Side-chain substitutions in a minibinder for a Chloroflexota protein

The target is the dipeptidylpeptidase IV N-terminal domain-containing protein from a Chloroflexota bacterium.

Target sequence: MELIKKYISDLKNISWISYDENSDAVYYQENSVEINANKRKSKIFKIDLQTNINSEVTDGDNDSTPKISPDGKNLAYIKKNKISDNLNLNSLIIKDLSNGKETQITSNNQTIATAYDSTGAFNWNNDSSHIAYTYRNIEERDNDSEPYVVNRIRYRQDVLDG

Starting minibinder: GDDDAVARMVERALEAILQRLMEQAERNPRERRRRRVRIRVVIRHDGVEYVLTLKLNLGDSPEVLRRLVRRAARAVARSRGRTRTFTVPYL

All structures and changes in binding here are computed, not measured.

The first variant combines Arg20Met and Leu21Val, in the binder's first helix, with Arg33Ile in a loop. Predicted binding is on par with the starting design, which remains the running best. Arg20 hydrogen-bonds to target Tyr28 and rests on Asn54, whereas methionine packs against target Ile14, Tyr28 and Ile47. The smaller Val21 only grazes target Ile14, Ile33 brushes target Lys12, and the pose shifts. Gains and losses may cancel.

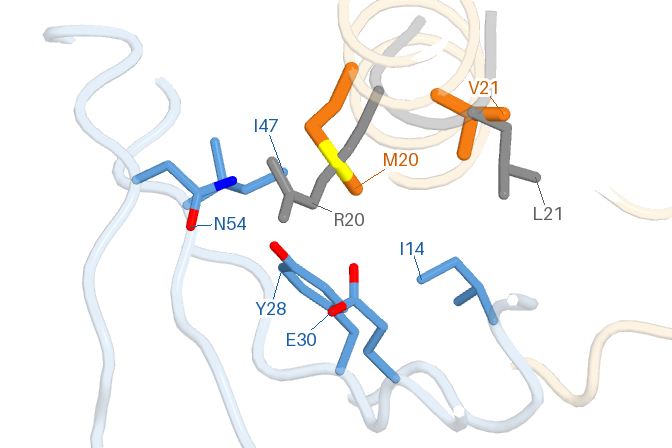
Arg20Met and Leu21Val near target Ile14, Tyr28 and Ile47, with old side chains gray, new ones orange and target residues blue. These views use one predicted model apiece and draw its polar contacts as dashes; a bond that most other predictions lack is treated as absent in the text.

Once Arg20Gln is made, the binder is expected to grip more loosely than the running best. Glutamine hydrogen-bonds to target Asn54 but leaves Tyr28, and the pose moves. A shorter polar side chain may cover this partly hydrophobic patch poorly, and arginine stays.

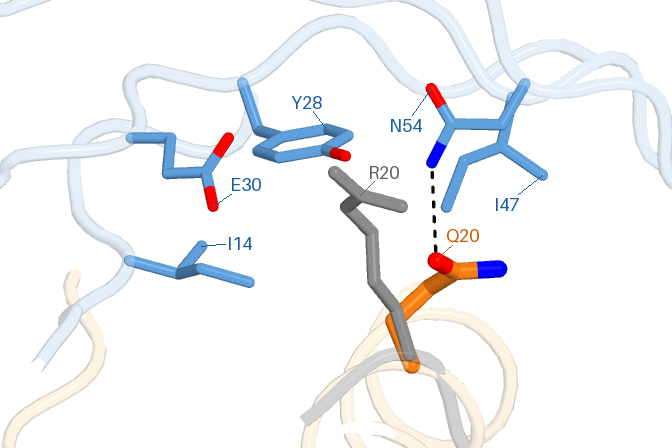
Arg20Gln beside target Tyr28 and Asn54.

Per the model, Glu26Ala moves binding neither up nor down. Neither side chain makes steady contact with the target from this helix position, and glutamate stays.

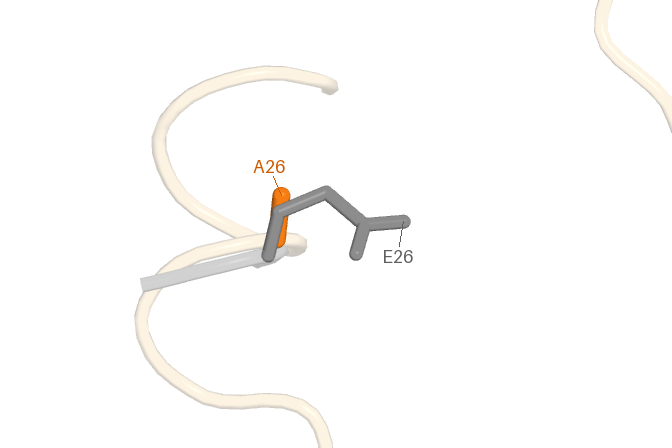
Glu26Ala, with no target residue close enough to draw.

Val41Gln and His45Arg in the first strand, with Tyr90Asp in a loop, have an unfavorable predicted effect and are dropped. Gln41 still packs on target Ile17, Arg45 turns a hydrogen bond with target Glu21 into a salt bridge, and position 90 stays clear of the target. A polar amide against isoleucine is a plausible cost, though it is not tested alone.

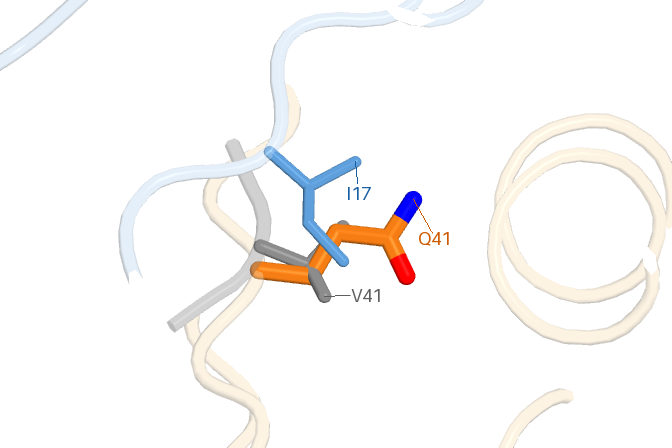
Val41Gln beside target Ile17.

Modelled binding by the Val51Leu variant resembles that of the running best. In the second strand, valine packs on target Ser118, while leucine only skims Ser118 and Thr119 in a shifted pose. The extra bulk seems to add little, so valine stays.

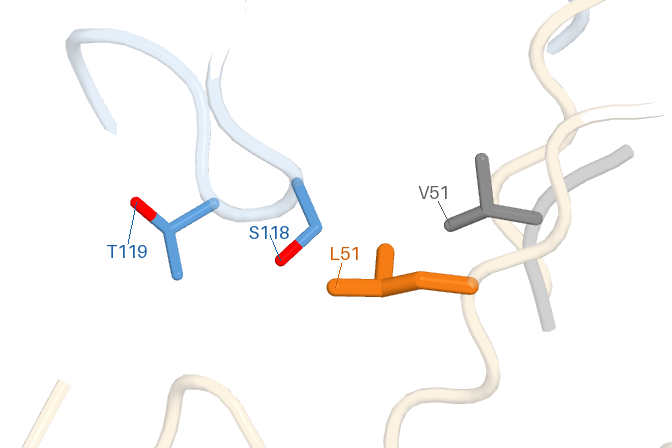
Val51Leu near target Ser118 and Thr119.

Binding after Ala16Tyr is predicted to be better than that of the running best. Alanine hardly reaches target Ile47 and Leu49 from the first helix, but tyrosine packs on Ile47, probably filling unused space. The binder resettles, bringing its Leu14 onto target Ile17 and moving a backbone hydrogen bond of its Arg40 from target Trp16 to Ser15. Tyr16 is carried forward.

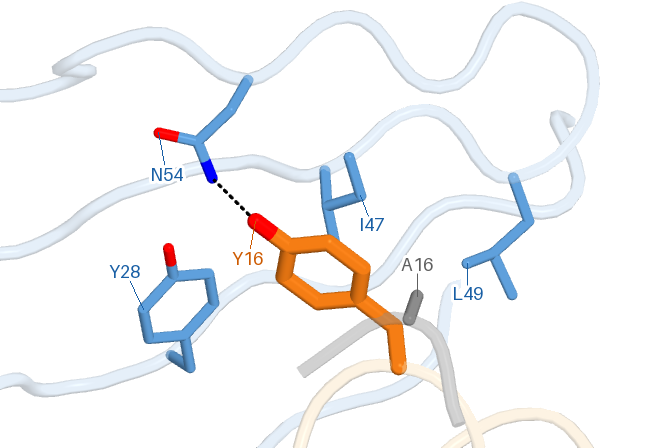
Ala16Tyr among target Tyr28, Ile47 and Leu49.

With Arg40Phe, the binder should grip about as tightly as the running best, by the model's estimate. Both residues pack on target Trp16 and form backbone hydrogen bonds with Ser15 and Ile17. Such strand pairing uses main-chain atoms, which may explain the tolerance. Arginine stays.

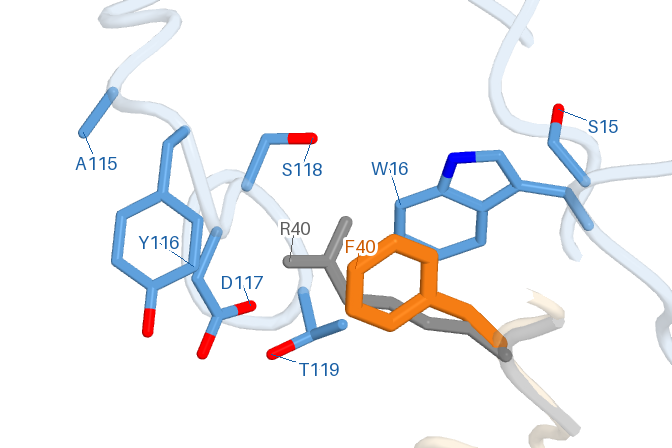
Arg40Phe near target Ser15, Trp16 and Thr119.

Met9Arg, Tyr16Val and Ile43Leu together move computed binding sharply downward and are discarded. Arg9 gains a salt bridge to target Glu21 but gives up methionine's packing on Tyr19. Val16 touches target Ile47 and Leu49 with much less surface than a ring offers, while Leu43 still meets target Tyr19. Lost packing at 9 or 16 could be responsible.

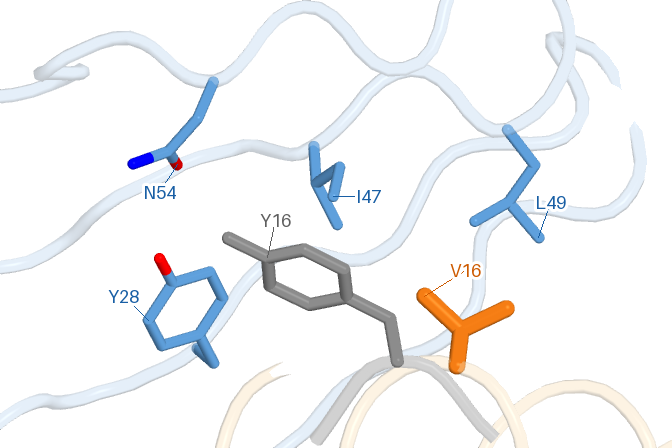
Tyr16Val near target Tyr28, Ile47 and Leu49.

For Ile17Val, Glu31Arg and Val64Ile, the predicted effect is neutral, and none is kept. Binder Ile17 nestles among target Ile14, Ile17, Val26 and Tyr28, while valine reaches only the isoleucines. Position 31, in a loop, loses faint contacts, and 64, in the second helix, has no steady ones. A slightly smaller hydrophobic residue seems tolerable at 17.

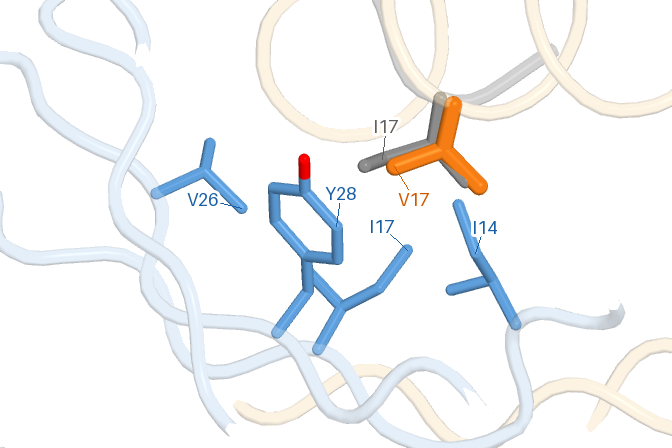
Ile17Val among target Ile14, Ile17, Val26 and Tyr28.

Predicted binding by the Gln24Phe variant surpasses that of the running best. Late in the first helix, glutamine packs only on target Lys12, whereas phenylalanine spreads across Lys12, Asn13, Ile14 and Glu30. The broad ring probably buries both the isoleucine and the carbon stems of its polar neighbors. Phe24 is carried forward.

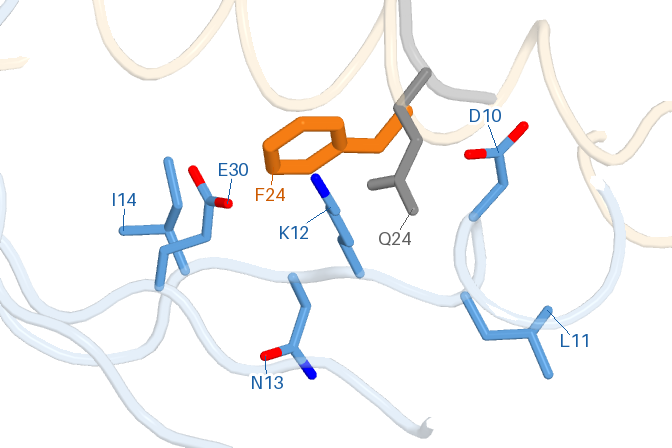
Gln24Phe beside target Lys12, Asn13, Ile14 and Glu30.

After Arg12Leu, Tyr16Phe and Arg20Val, modelled binding is far worse than that of the running best, and the binder cannot be placed reliably. Leucine cannot supply Arg12's salt bridge to target Asp24 or its hydrogen bond to the Leu49 backbone. Position 16 also loses its hydroxyl, and position 20 its salt bridge to target Glu30. Their separate costs are unknown, and all are dropped.

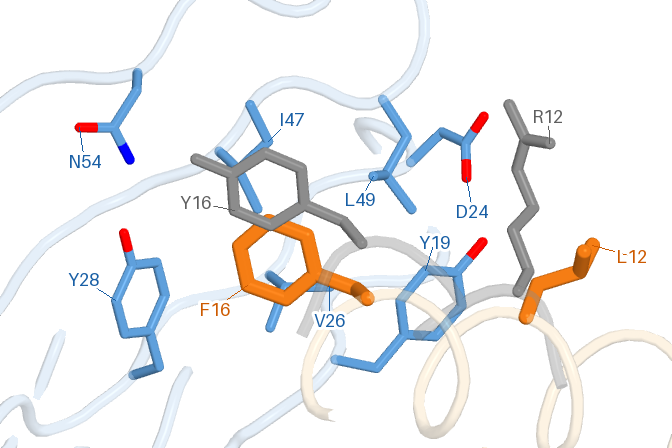
Tyr16Phe and Arg12Leu laid onto the earlier pose, near target Asp24, Tyr28, Ile47 and Leu49.

Once Arg38Val, Ile39Leu and Val42Gln are made in the first strand, the binder is expected to grip more tightly than the running best. Position 38 remains marginal, but Leu39 packs on target Ile14, Ser15 and Trp16, a stretch that isoleucine only grazes. Gln42 preserves backbone pairing with target Ile17 and Tyr19 and adds a hydrogen bond to Ser18. Either improved fit could account for the gain, and all three are carried forward.

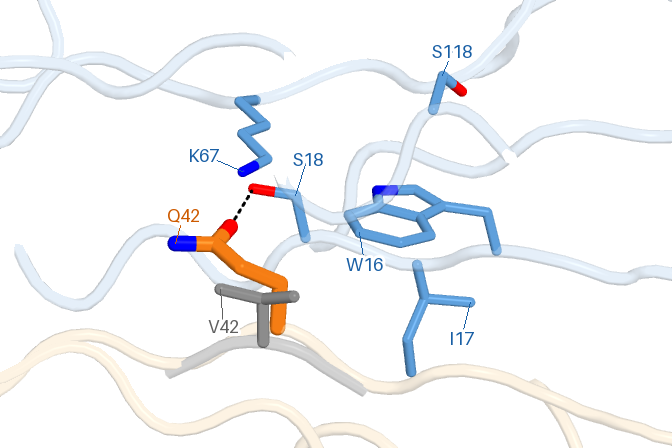
Val42Gln near target Trp16, Ile17 and Ser18.

Per the model, Arg12Glu, Ile17Thr and Arg44Leu send binding steeply downward, leaving no trustworthy pose. In the earlier arrangement, Glu12 would face the like charge of target Asp24, and Thr17 would put a hydroxyl into a hydrophobic cluster. Leu44 cannot make arginine's hydrogen bonds to target Asn126 and the Trp124 backbone. Any of these might hurt, and none is kept.

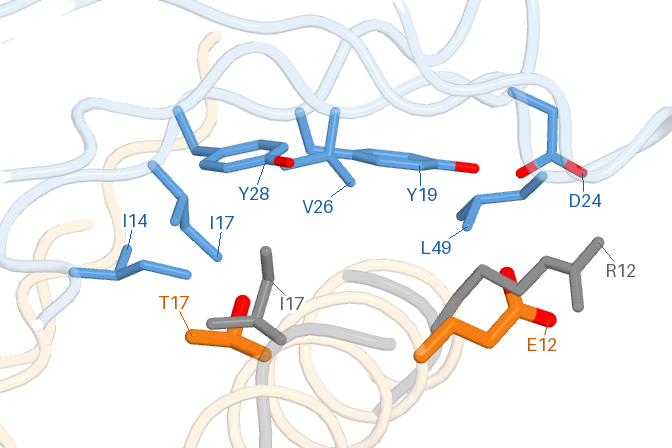
Ile17Thr and Arg12Glu laid onto the earlier pose, near target Ile14, Ile17, Asp24 and Val26.

The computed effect of Arg20Leu is neutral. Leucine keeps arginine's packing on target Ile14 and adds Tyr28, but binder Tyr16 loses its own contact with that ring. As with methionine, a sizable nonpolar side chain apparently substitutes for arginine's long stem. Arg20 stays.

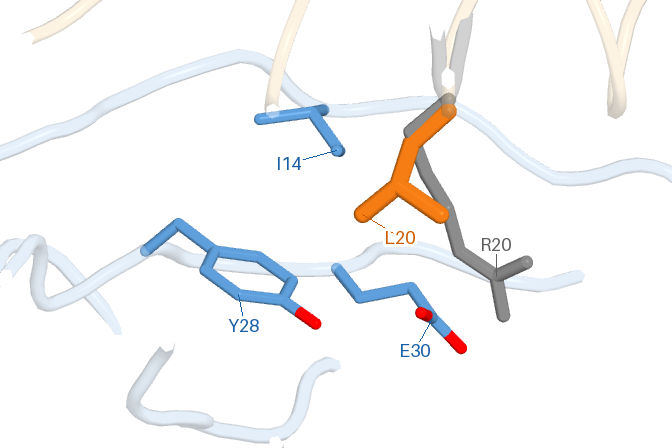
Arg20Leu near target Ile14, Tyr28 and Glu30.

Predicted binding by the Tyr16Asn variant trails that of the running best. Asparagine touches target Leu49 and hydrogen-bonds to Asn52, but abandons Tyr28 and Ile47, while binder Arg12 and Ala13 slip off target Tyr19. The new bond seemingly cannot repay the lost aromatic packing, so tyrosine stays.

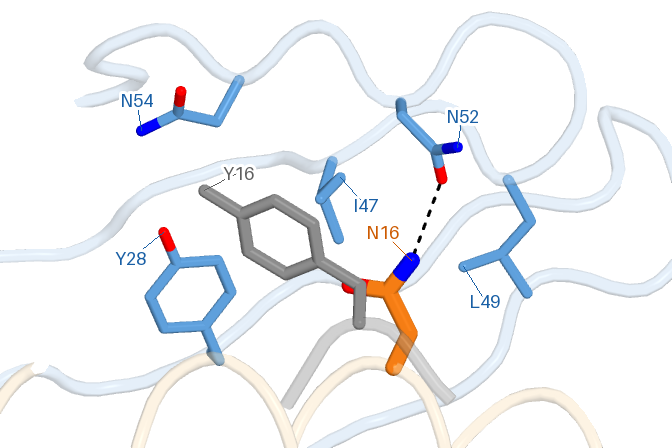
Tyr16Asn among target Tyr28, Ile47, Leu49 and Asn52.

Binding after Leu39Phe is predicted to be worse than that of the running best. Leucine lies along target Ile14, Ser15 and Trp16, while phenylalanine keeps only Ser15. Since isoleucine also sits loosely here, shape probably matters more than bulk. Leucine stays.

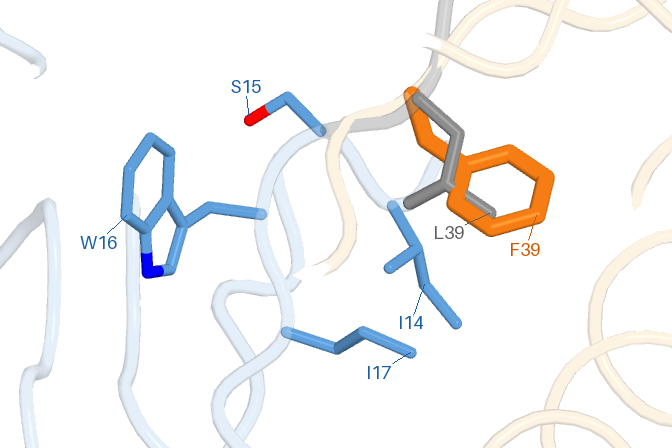
Leu39Phe beside target Ile14, Ser15 and Trp16.

The best design overall carries Ala16Tyr, Gln24Phe, Arg38Val, Ile39Leu and Val42Gln. Its modelled interface is confident, and its predicted binding is far better than the starting design's.

Final minibinder: GDDDAVARMVERALEYILQRLMEFAERNPRERRRRRVVLRVQIRHDGVEYVLTLKLNLGDSPEVLRRLVRRAARAVARSRGRTRTFTVPYL

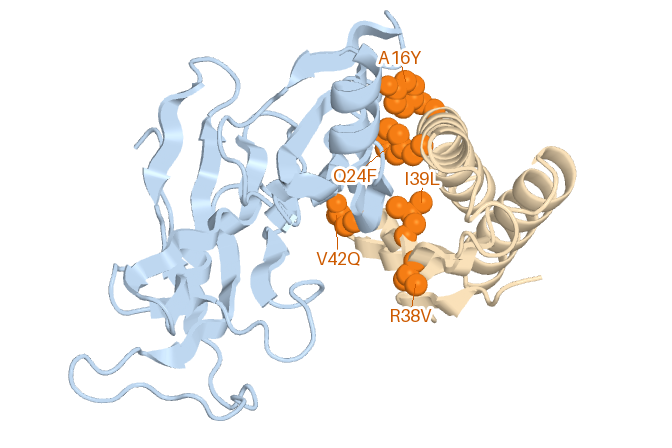
The final complex, with the target pale blue, the binder pale orange and side chains that differ from the start as orange spheres.

The predictions favor a binder that lays a helix across the target's hydrophobic patch and pairs a strand with target Ser15 through Tyr19. On the helix, they favor tyrosine at 16 against target Tyr28 and Ile47, phenylalanine at 24 over target Lys12 through Ile14, a branched hydrophobic residue at 17, and arginine or a sizable nonpolar residue at 20. On the strand, leucine at 39 and glutamine at 42 do well together, while 40 accepts arginine or phenylalanine.

Met9 on target Tyr19, Arg12 on target Asp24, Val41 on target Ile17 and Arg44 by target Asn126 look worth preserving, though each is replaced only alongside other substitutions. The predictions argue against asparagine at 16, glutamine at 20, phenylalanine at 39 and, more generally, trading broad packing for an isolated polar contact.